The target was AUK55_01525, a UPF0235 family protein from Thermodesulfobacteriota, possibly represented here by a single domain. Its site lay mostly on beta strands, with adjoining loops and one helical residue.

Target sequence: MSGWPCLRATEAGVLLELAIQPRAGGNGIVGLHDGVLKVRLTAPPVEGAANKACIQLLAKTFGVPKSRITLLKGAKARRKTVFLAQLARVDAERILDHLNLER

The binder was an antibody Fv, numbered sequentially along each chain.

Starting design: VH: QVQLVQSGAEVVKPGASVKVSCKASGYIFILYRMHWVRQAPGQGLEWIGSILPHNGKTNYAQKFQGRATLTVDTSISTAYMELSRLRSDDTAVYYCTRTAKNEGEDEDVWGKGTTVTVSS VL: DIVMTQTPLSLSVTPGQPASISCKSSQSVLDSDGTYYLSWYLQKPGQSPQSLIYKASNRASGVPDRFSGSGSGTDFTLKISRVEAEDVGVYYCGQNLGAILTFGSGTKVEIK

Modelled complex:
């Protein structure tokens, strides 16, 4: 598989598996842990706040509008599945590679 | 398990329209293109069109352009096929099918079919 | 449109004997990802089509290993190593390279 097992290609875009670390000192992509992308958020683990911050961070990171980002699973969990519409897997991989994250 | 559950049989008159539904379960509906295929009695499989549920983008076979309308309601994971100006040669079983195109090892899945009979 | 040409149109087989069905596409069904988007389906009497082979050579879940798919470019073959009574029906090949799905005309398989 690729060096980014957190990604899965679909006909409509790419799926991304995440793990959220809430109440962090800053928003950011941490790296790959246990096959998922670890993401730090300052937002508290209050329903909706972490989800909104997550979508906002992903939009900025992958250069896609928030309207192309759908939270498919894990609305009330730290483990989330997110759909990034109209983004090719290879472009998502290139973006992650340029972040120089630990794997 | 993946399922495609179709609406029940229809008997309609020439010139009328029919709308067939296909409710999906067991997979994430917006990630897979939905195809519509029909089979007239004793005949092979004939593609009508497809729709990508995420953005509603459609493709139609030339024969059905202007007569077939494909839509989705993503809130209930349901696809619809409407066929207008029906003729007797539109009598067929109508299938929805989701194809194995996405990354991973997915098989194609077919609905059980909806019999549409056009009778004068 | 990609036209799928399937031969033979019918096949009468003695139980336990092999069968082979050919499917030729009017143009390549190879995607930029290196995958051939060519499927085989079986429609048993009175049933909807069911998946046998996807992506040219992968058996669908629950399909016995006597079924195999092969081929490349525009030429594809379904083989049944030992035909059984339960294999009776109409076999279709189909391609889904893009947003369009096209099918062969079907091969009716009967037991002698």
């Amino acid at each position: 598989m690729s060096g980014w097992p957190c990604l899965r290609a679909t006909e409509a875009g790419v799926l991304l598996e995440l793990a959220i670390q809430p109440r962090a000192g800053g928003n950011g992509i941490v790296g790959l842990h246990d096959g998922v992308l670890k993401v730090r958020l300052t937002a508290p683990p209050v329903e909706g706040a972490a989800n909104k911050a997550c979508i906002q961070l992903l939009a900025k990171t992958f250069g896609v509008p928030k309207s192309r980002i759908t939270l498919l699973k894990g609305a009330k969990a730290r483990r989330k599945t997110v759909f990034l519409a109209q983004l090719a897997r290879v472009d998502a991989e290139r973006i992650l590679d340029h972040l120089n994250l630990e794997r | 398990q993946v399922q495609l559950v179709q609406s029940g049989a229809e008997v309609v008159k020439p010139g009328a329209s029919v709308k067939v539904s296909c409710k999906a379960s067991g997979y994430i509906f917006i990630l897979y293109r939905m195809h519509w295929v029909r089979q007239a009695p004793g005949q092979g499989l004939e593609w009508i069109g497809s729709i990508l549920p995420h953005n509603g983008k459609t493709n139609y076979a030339q024969k059905f352009q202007g007569r077939a309308t494909l839509t989705v309601d993503t809130s209930i994971s349901t696809a619809y096929m409407e066929l207008s100006r029906l003729r007797s040669d539109d009598t067929a079983v109508y299938y929805c099918t989701r194809t194995a195109k996405n990354e991973g090892e997915d098989e194609d899945v077919w609905g059980k079919g909806t019999t549409v009979t056009v009778s004068s | 449109d990609i036209v799928m040409t399937q031969t033979p149109l019918s096949l009468s087989v003695t139980p336990g004997q092999p069968a082979s069905i050919s499917c030729k596409s009017s143009q390549s069904v190879l995607d930029s990802d290196g995958t051939y988007y060519l499927s085989w389906y079986l429609q048993k009497p009175g049933q909807s089509p069911q998946s046998l082979i996807y992506k040219a050579s992968n058996r669908a879940s629950g399909v016995p290993d006597r079924f195999s798919g092969s081929g490349s470019g525009t030429d594809f073959t379904l083989k049944i190593s030992r035909v059984e009574a339960e294999d009776v029906g109409v076999y279709y090949c189909g391609q889904n390279l893009g947003a369009i799905l096209t099918f062969g005309s079907g091969t009716k398989v009967e037991i002698k």

Every complex was modelled and every binding outcome predicted; nothing was measured. Each round modified the best design so far, called the reference, and was compared with it.

## Round 1: VH 28 and VL 96

The first round changed VH isoleucine 28 to threonine and VL asparagine 96 to histidine. Ile28, in CDR-H1, only grazed target Leu72 and Lys73, while Asn96, in CDR-L3, had no stable target contact.

The pair gave a predicted gain and became the reference. Thr28 packed against Leu72, VH Arg33 added packing on target Glu11, and His96 made no lasting contact. The smaller threonine may have fitted better, but neither substitution could be credited alone.

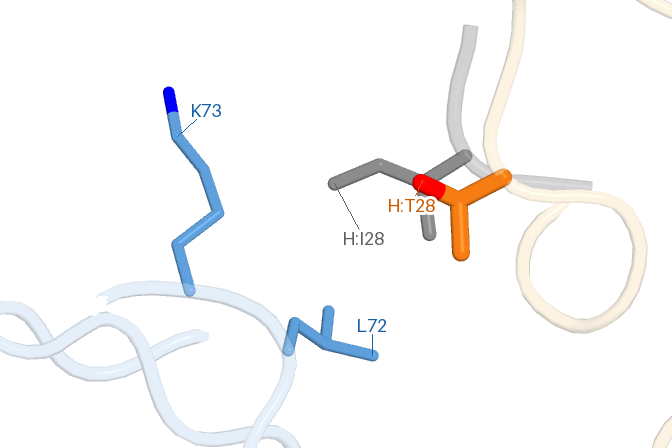
VH isoleucine 28 to threonine beside target Leu72 and Lys73, with the old side chain gray, the new one orange and target residues blue. Only one of the repeated predictions is pictured each time, with dashes for its possible hydrogen bonds; some don't hold up in repeat predictions, and the text doesn't count them.

## Round 2: VH 53

Next came VH proline 53 to alanine, at a CDR-H2 position with no steady hold on the target.

A predicted gain followed, and alanine was kept. It made no stable contact either, although VH Leu31 picked up packing on target Thr10. Removing proline's backbone constraint perhaps let the loops settle differently.

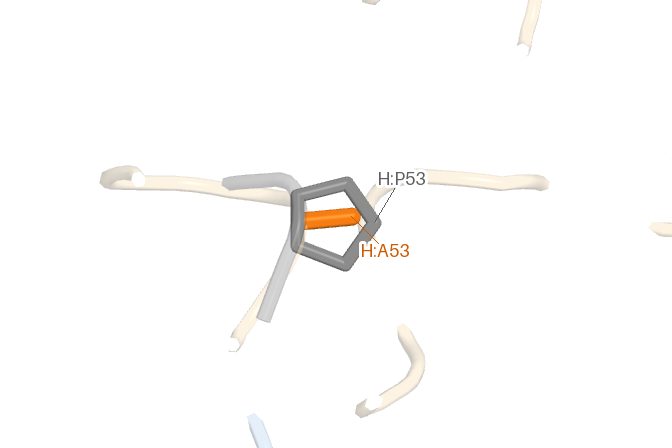
VH proline 53 to alanine, with no target residue near enough to draw.

## Round 3: VH 28

VH threonine 28 to serine removed a methyl group from the residue resting on target Leu72.

The result was a predicted loss, so threonine stayed. Ser28 had no consistent contact, suggesting that the methyl supplied the nonpolar surface that met the leucine.

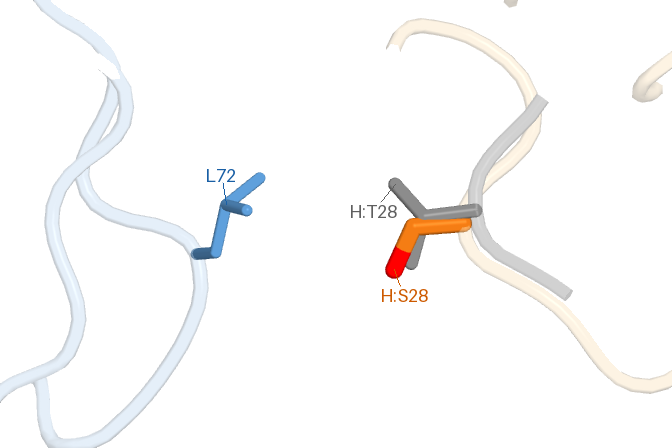
VH threonine 28 to serine beside target Leu72.

## Round 4: VH 30

VH isoleucine 30 to aspartate altered a CDR-H1 residue that packed against target Phe83.

This brought a large predicted loss and was dropped. Asp30 merely brushed target Ala12, and VH Thr28 lost its packing on Leu72. A short, charged side chain was probably a poor partner for the nonpolar ring.

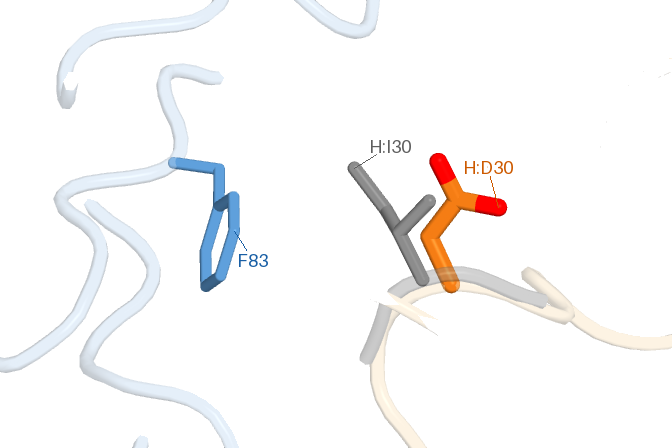
VH isoleucine 30 to aspartate beside target Phe83.

## Round 5: VH 52

In CDR-H2, VH leucine 52 to glycine removed a side chain lying against target Glu11 and Ala12.

The reference stood, as the variant showed a predicted loss. Gly52 made no steady contact, and the salt bridge between VH Arg33 and Glu11 disappeared. Leucine's bulk likely helped seat this target loop.

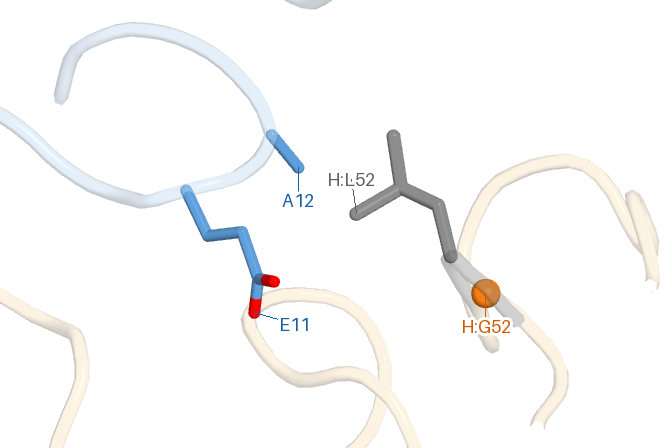
VH leucine 52 to glycine beside target Glu11 and Ala12.

## Round 6: VH 31

VH Leu31, in CDR-H1, touched target Thr10, Leu15 and Phe83. The substitution was leucine 31 to asparagine.

The predicted loss was large, and leucine remained. The variant could not be placed confidently on the target, so its contacts were unknown. Presumably a polar amide, though similar in size, suited this largely hydrophobic patch poorly.

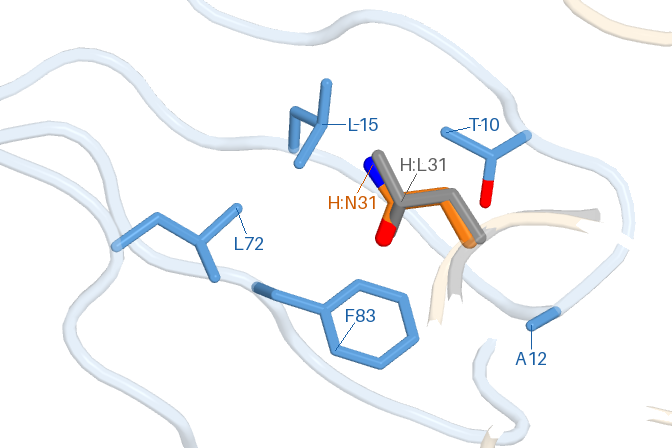
VH leucine 31 to asparagine among target Thr10, Ala12, Leu15, Leu72 and Phe83.

## Round 7: VH 33

VH arginine 33 to alanine shortened a CDR-H1 residue that held target Glu11 through both a salt bridge and a backbone hydrogen bond.

It produced a predicted gain and was carried forward. Ala33 kept the backbone bond and gave up the salt bridge. The contacts did not explain the gain, though desolvating and ordering an arginine can cost more than its ion pair returns.

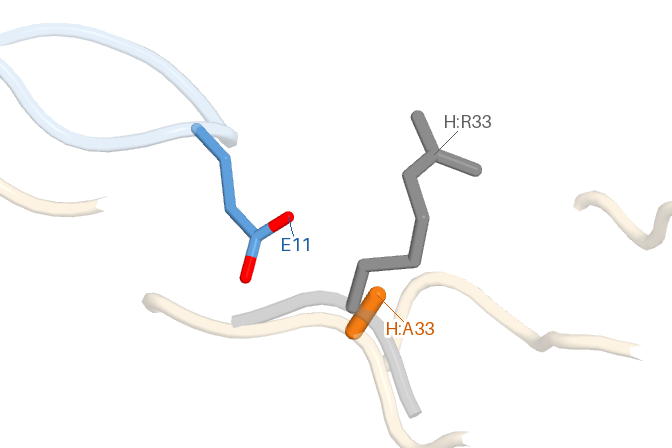
VH arginine 33 to alanine beside target Glu11.

## Round 8: VH 54 and 103

This round combined VH histidine 54 to methionine with VH glutamate 103 to lysine. His54, in CDR-H2, lay against target Phe83 and Ala85. Glu103, in CDR-H3, packed and hydrogen-bonded with target Arg8 and Ala9 and formed a salt bridge with Arg89.

Together they caused a large predicted loss and were discarded. No reliable binding arrangement emerged. Putting a positive charge near two arginines was a plausible cause, but the methionine may also have contributed.

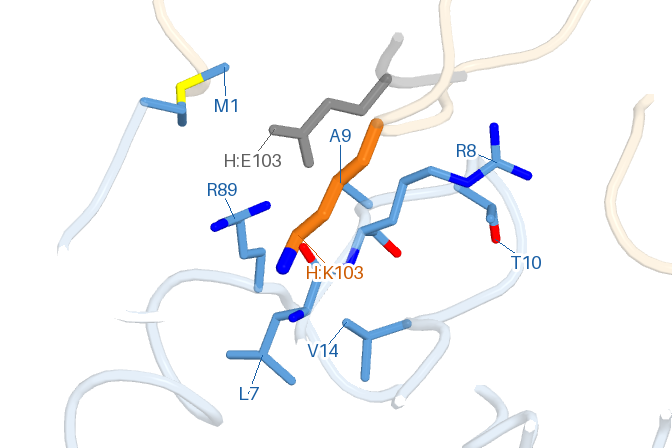
VH glutamate 103 to lysine, laid onto the earlier design's pose, near target Arg8, Ala9 and Arg89.

## Round 9: VH 52 and 55

Two CDR-H2 substitutions came together, VH leucine 52 to isoleucine and VH asparagine 55 to lysine. Leu52 packed on target Ala12, and Asn55 skimmed target Gln86.

Neither was kept, given a large predicted loss. Ile52 still met Ala12, while Lys55 lightly touched target Ser67 and Gln86. Such similar contacts left the loss unexplained; either isoleucine's branching or lysine's charge could have mattered.

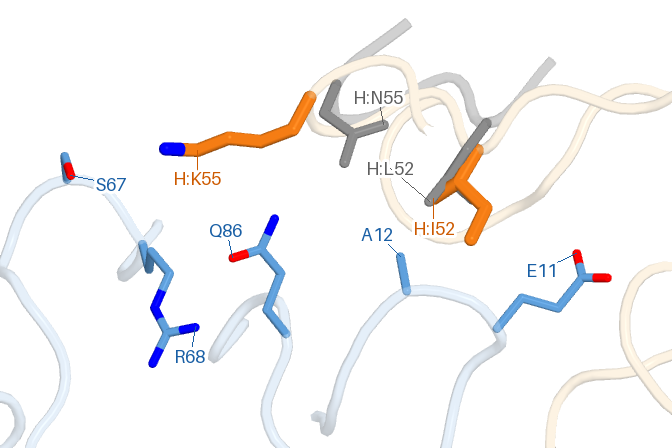
VH leucine 52 to isoleucine and asparagine 55 to lysine near target Glu11, Ala12, Ser67, Arg68 and Gln86.

## Round 10: VH 31

VH leucine 31 to tryptophan enlarged a side chain that now contacted target Thr10, Leu15, Leu72 and Phe83.

A large predicted loss left the reference unchanged. As with asparagine, the model found no trustworthy placement. The indole was probably too bulky, suggesting that this patch needed both nonpolar character and a suitable size.

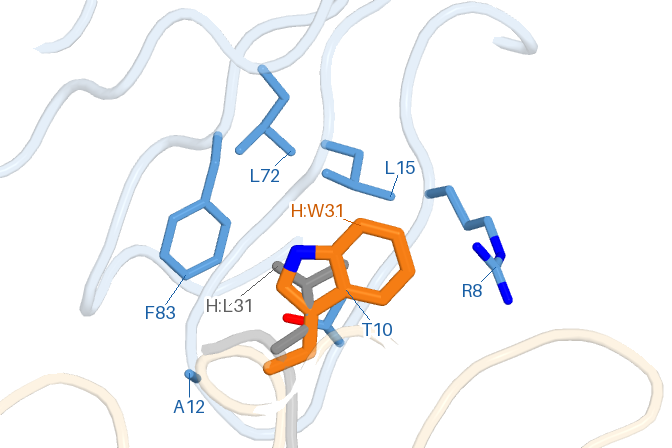
VH leucine 31 to tryptophan among target Arg8, Thr10, Ala12, Leu15, Leu72 and Phe83.

## Round 11: VH 102

In CDR-H3, VH asparagine 102 to glycine removed a side chain that packed on target Thr10 and hydrogen-bonded to the backbone of Glu11.

Asparagine was retained after a large predicted loss. Gly102 only grazed target Ala9, and VH Leu52 lost its packing on Ala12, although VH Glu103 added packing on Arg89. The amide had likely anchored the loop, which glycine may also have loosened.

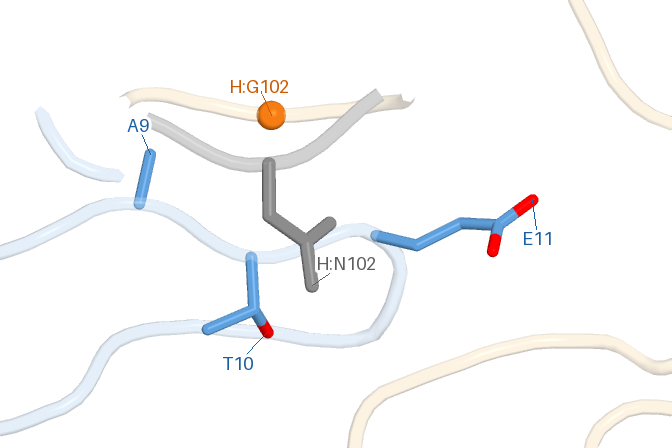
VH asparagine 102 to glycine beside target Ala9, Thr10 and Glu11.

## Round 12: VH 52

VH leucine 52 to asparagine placed a polar group where leucine rested on target Ala12.

It registered a predicted loss and was set aside. Asn52 made only a glancing contact with Ala12. Taken with the glycine result, this suggested that the alanine's methyl was better met by a nonpolar side chain.

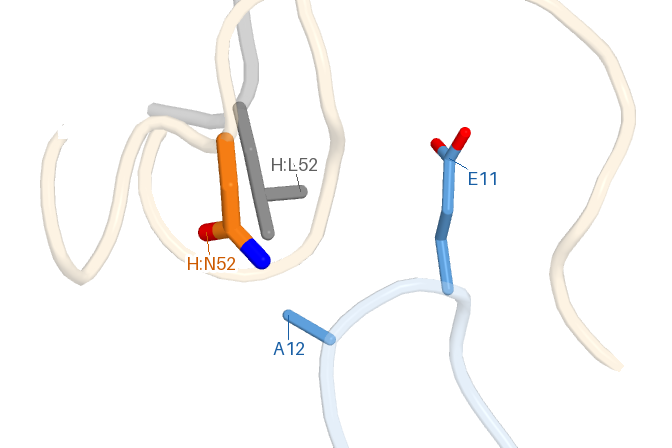
VH leucine 52 to asparagine beside target Glu11 and Ala12.

## Round 13: VH 54

VH histidine 54 to serine replaced the ring lying against target Phe83 and Ala85.

With a predicted gain, this variant became the reference. Ser54 still packed on Phe83 but no longer on Ala85, and VH Leu31 lost its packing on Thr10. The contacts offered no clear reason, though the smaller residue may have eased crowding.

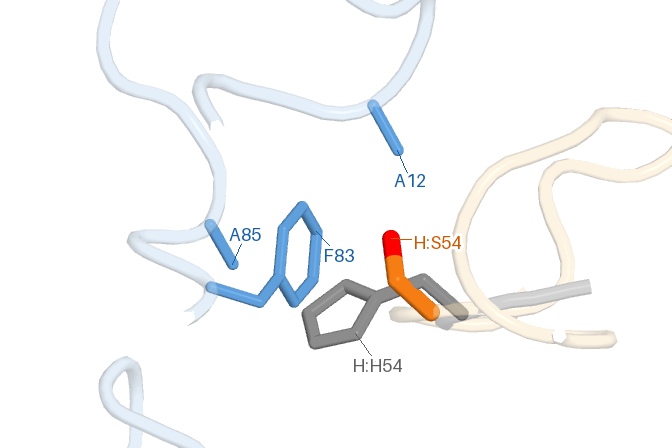
VH histidine 54 to serine near target Ala12, Phe83 and Ala85.

## Round 14: VH 101

VH lysine 101 to threonine changed a CDR-H3 residue that packed against target Glu11.

The outcome was a large predicted loss, and lysine stayed. The modelled complex was too uncertain to show new contacts. Threonine lacked lysine's reach and positive charge, either of which may have mattered beside the glutamate.

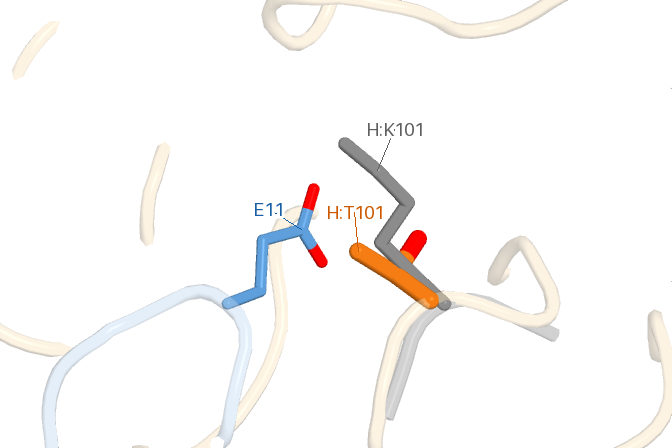
VH lysine 101 to threonine beside target Glu11.

## Round 15: VH 100

VH alanine 100 to serine added a hydroxyl at a CDR-H3 position without stable target contacts.

A predicted loss kept alanine in place. Ser100 also stayed clear of the target, and VH Leu31 regained packing on Thr10. These contacts did not account for the loss, which may have arisen within the loop.

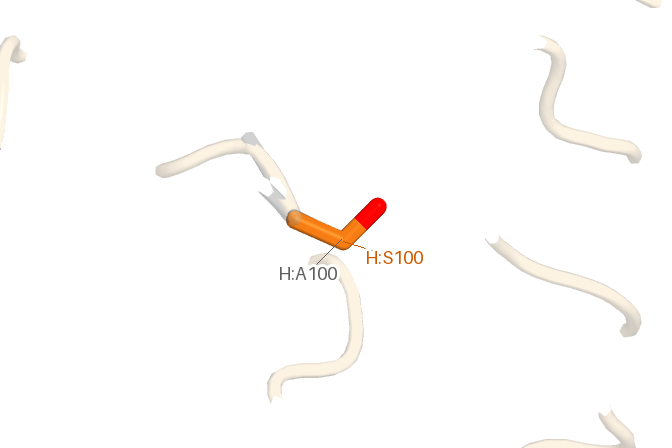
VH alanine 100 to serine, with no target residue near enough to draw.

## Round 16: VL 29

VL valine 29 to leucine lengthened a CDR-L1 side chain that had no regular contact with the target.

Predicted binding was essentially unchanged, and the reference stood. VH Leu31 again picked up Thr10, but Leu29 remained off the interface, which probably explained the indifference.

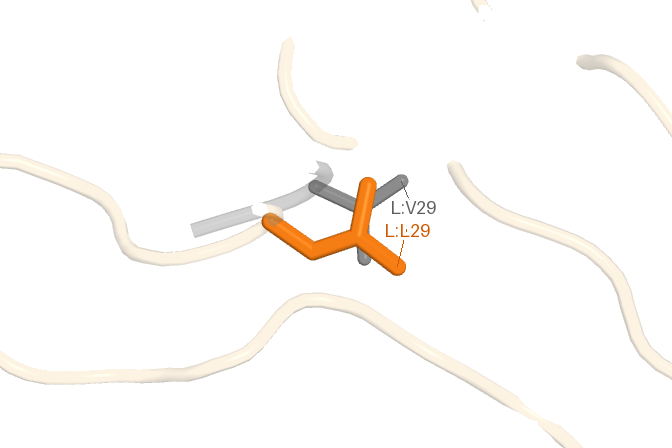
VL valine 29 to leucine, with no target residue near enough to draw.

## The resulting design

The best design was the one from round 13, carrying VH Thr28, Ala33, Ala53 and Ser54 with VL His96. It showed a large predicted gain over the start and a confidently modelled interface.

Final design: VH: QVQLVQSGAEVVKPGASVKVSCKASGYTFILYAMHWVRQAPGQGLEWIGSILASNGKTNYAQKFQGRATLTVDTSISTAYMELSRLRSDDTAVYYCTRTAKNEGEDEDVWGKGTTVTVSS VL: DIVMTQTPLSLSVTPGQPASISCKSSQSVLDSDGTYYLSWYLQKPGQSPQSLIYKASNRASGVPDRFSGSGSGTDFTLKISRVEAEDVGVYYCGQHLGAILTFGSGTKVEIK

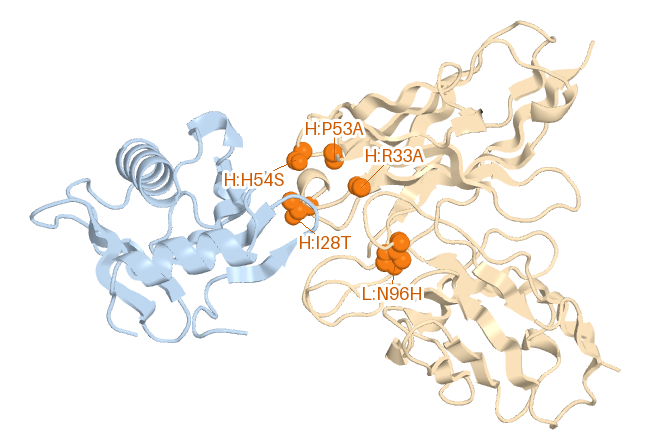
The whole final complex, with the target pale blue, the binder pale orange and side chains differing from the start as orange spheres.

VH carried the interface, and the predictions favored a closely fitted, largely nonpolar surface on one side. Thr28 met target Leu72, Ile30 met Thr70 and Phe83, Leu31 met Leu15 and Phe83, and Leu52 met Glu11 and Ala12. Small residues were preferred at VH 33, where a backbone bond to Glu11 sufficed, and at VH 54, beside Phe83. Alanine was favored at VH 53 and 100, away from direct contact.

CDR-H3 supplied the polar side, where the predictions favored the long, basic Lys101 against target Glu11 and the amide of Asn102 at that residue's backbone. The acidic Glu103 bonded to Ala9 and paired with Arg89, although it was never varied alone.

The predictions argued against charge at VH 30, a polar or oversized residue at 31, glycine or asparagine at 52, and trimming Thr28, Lys101 or Asn102. Lysines at VH 55 and 103 warranted caution, though each had been tried only alongside another substitution.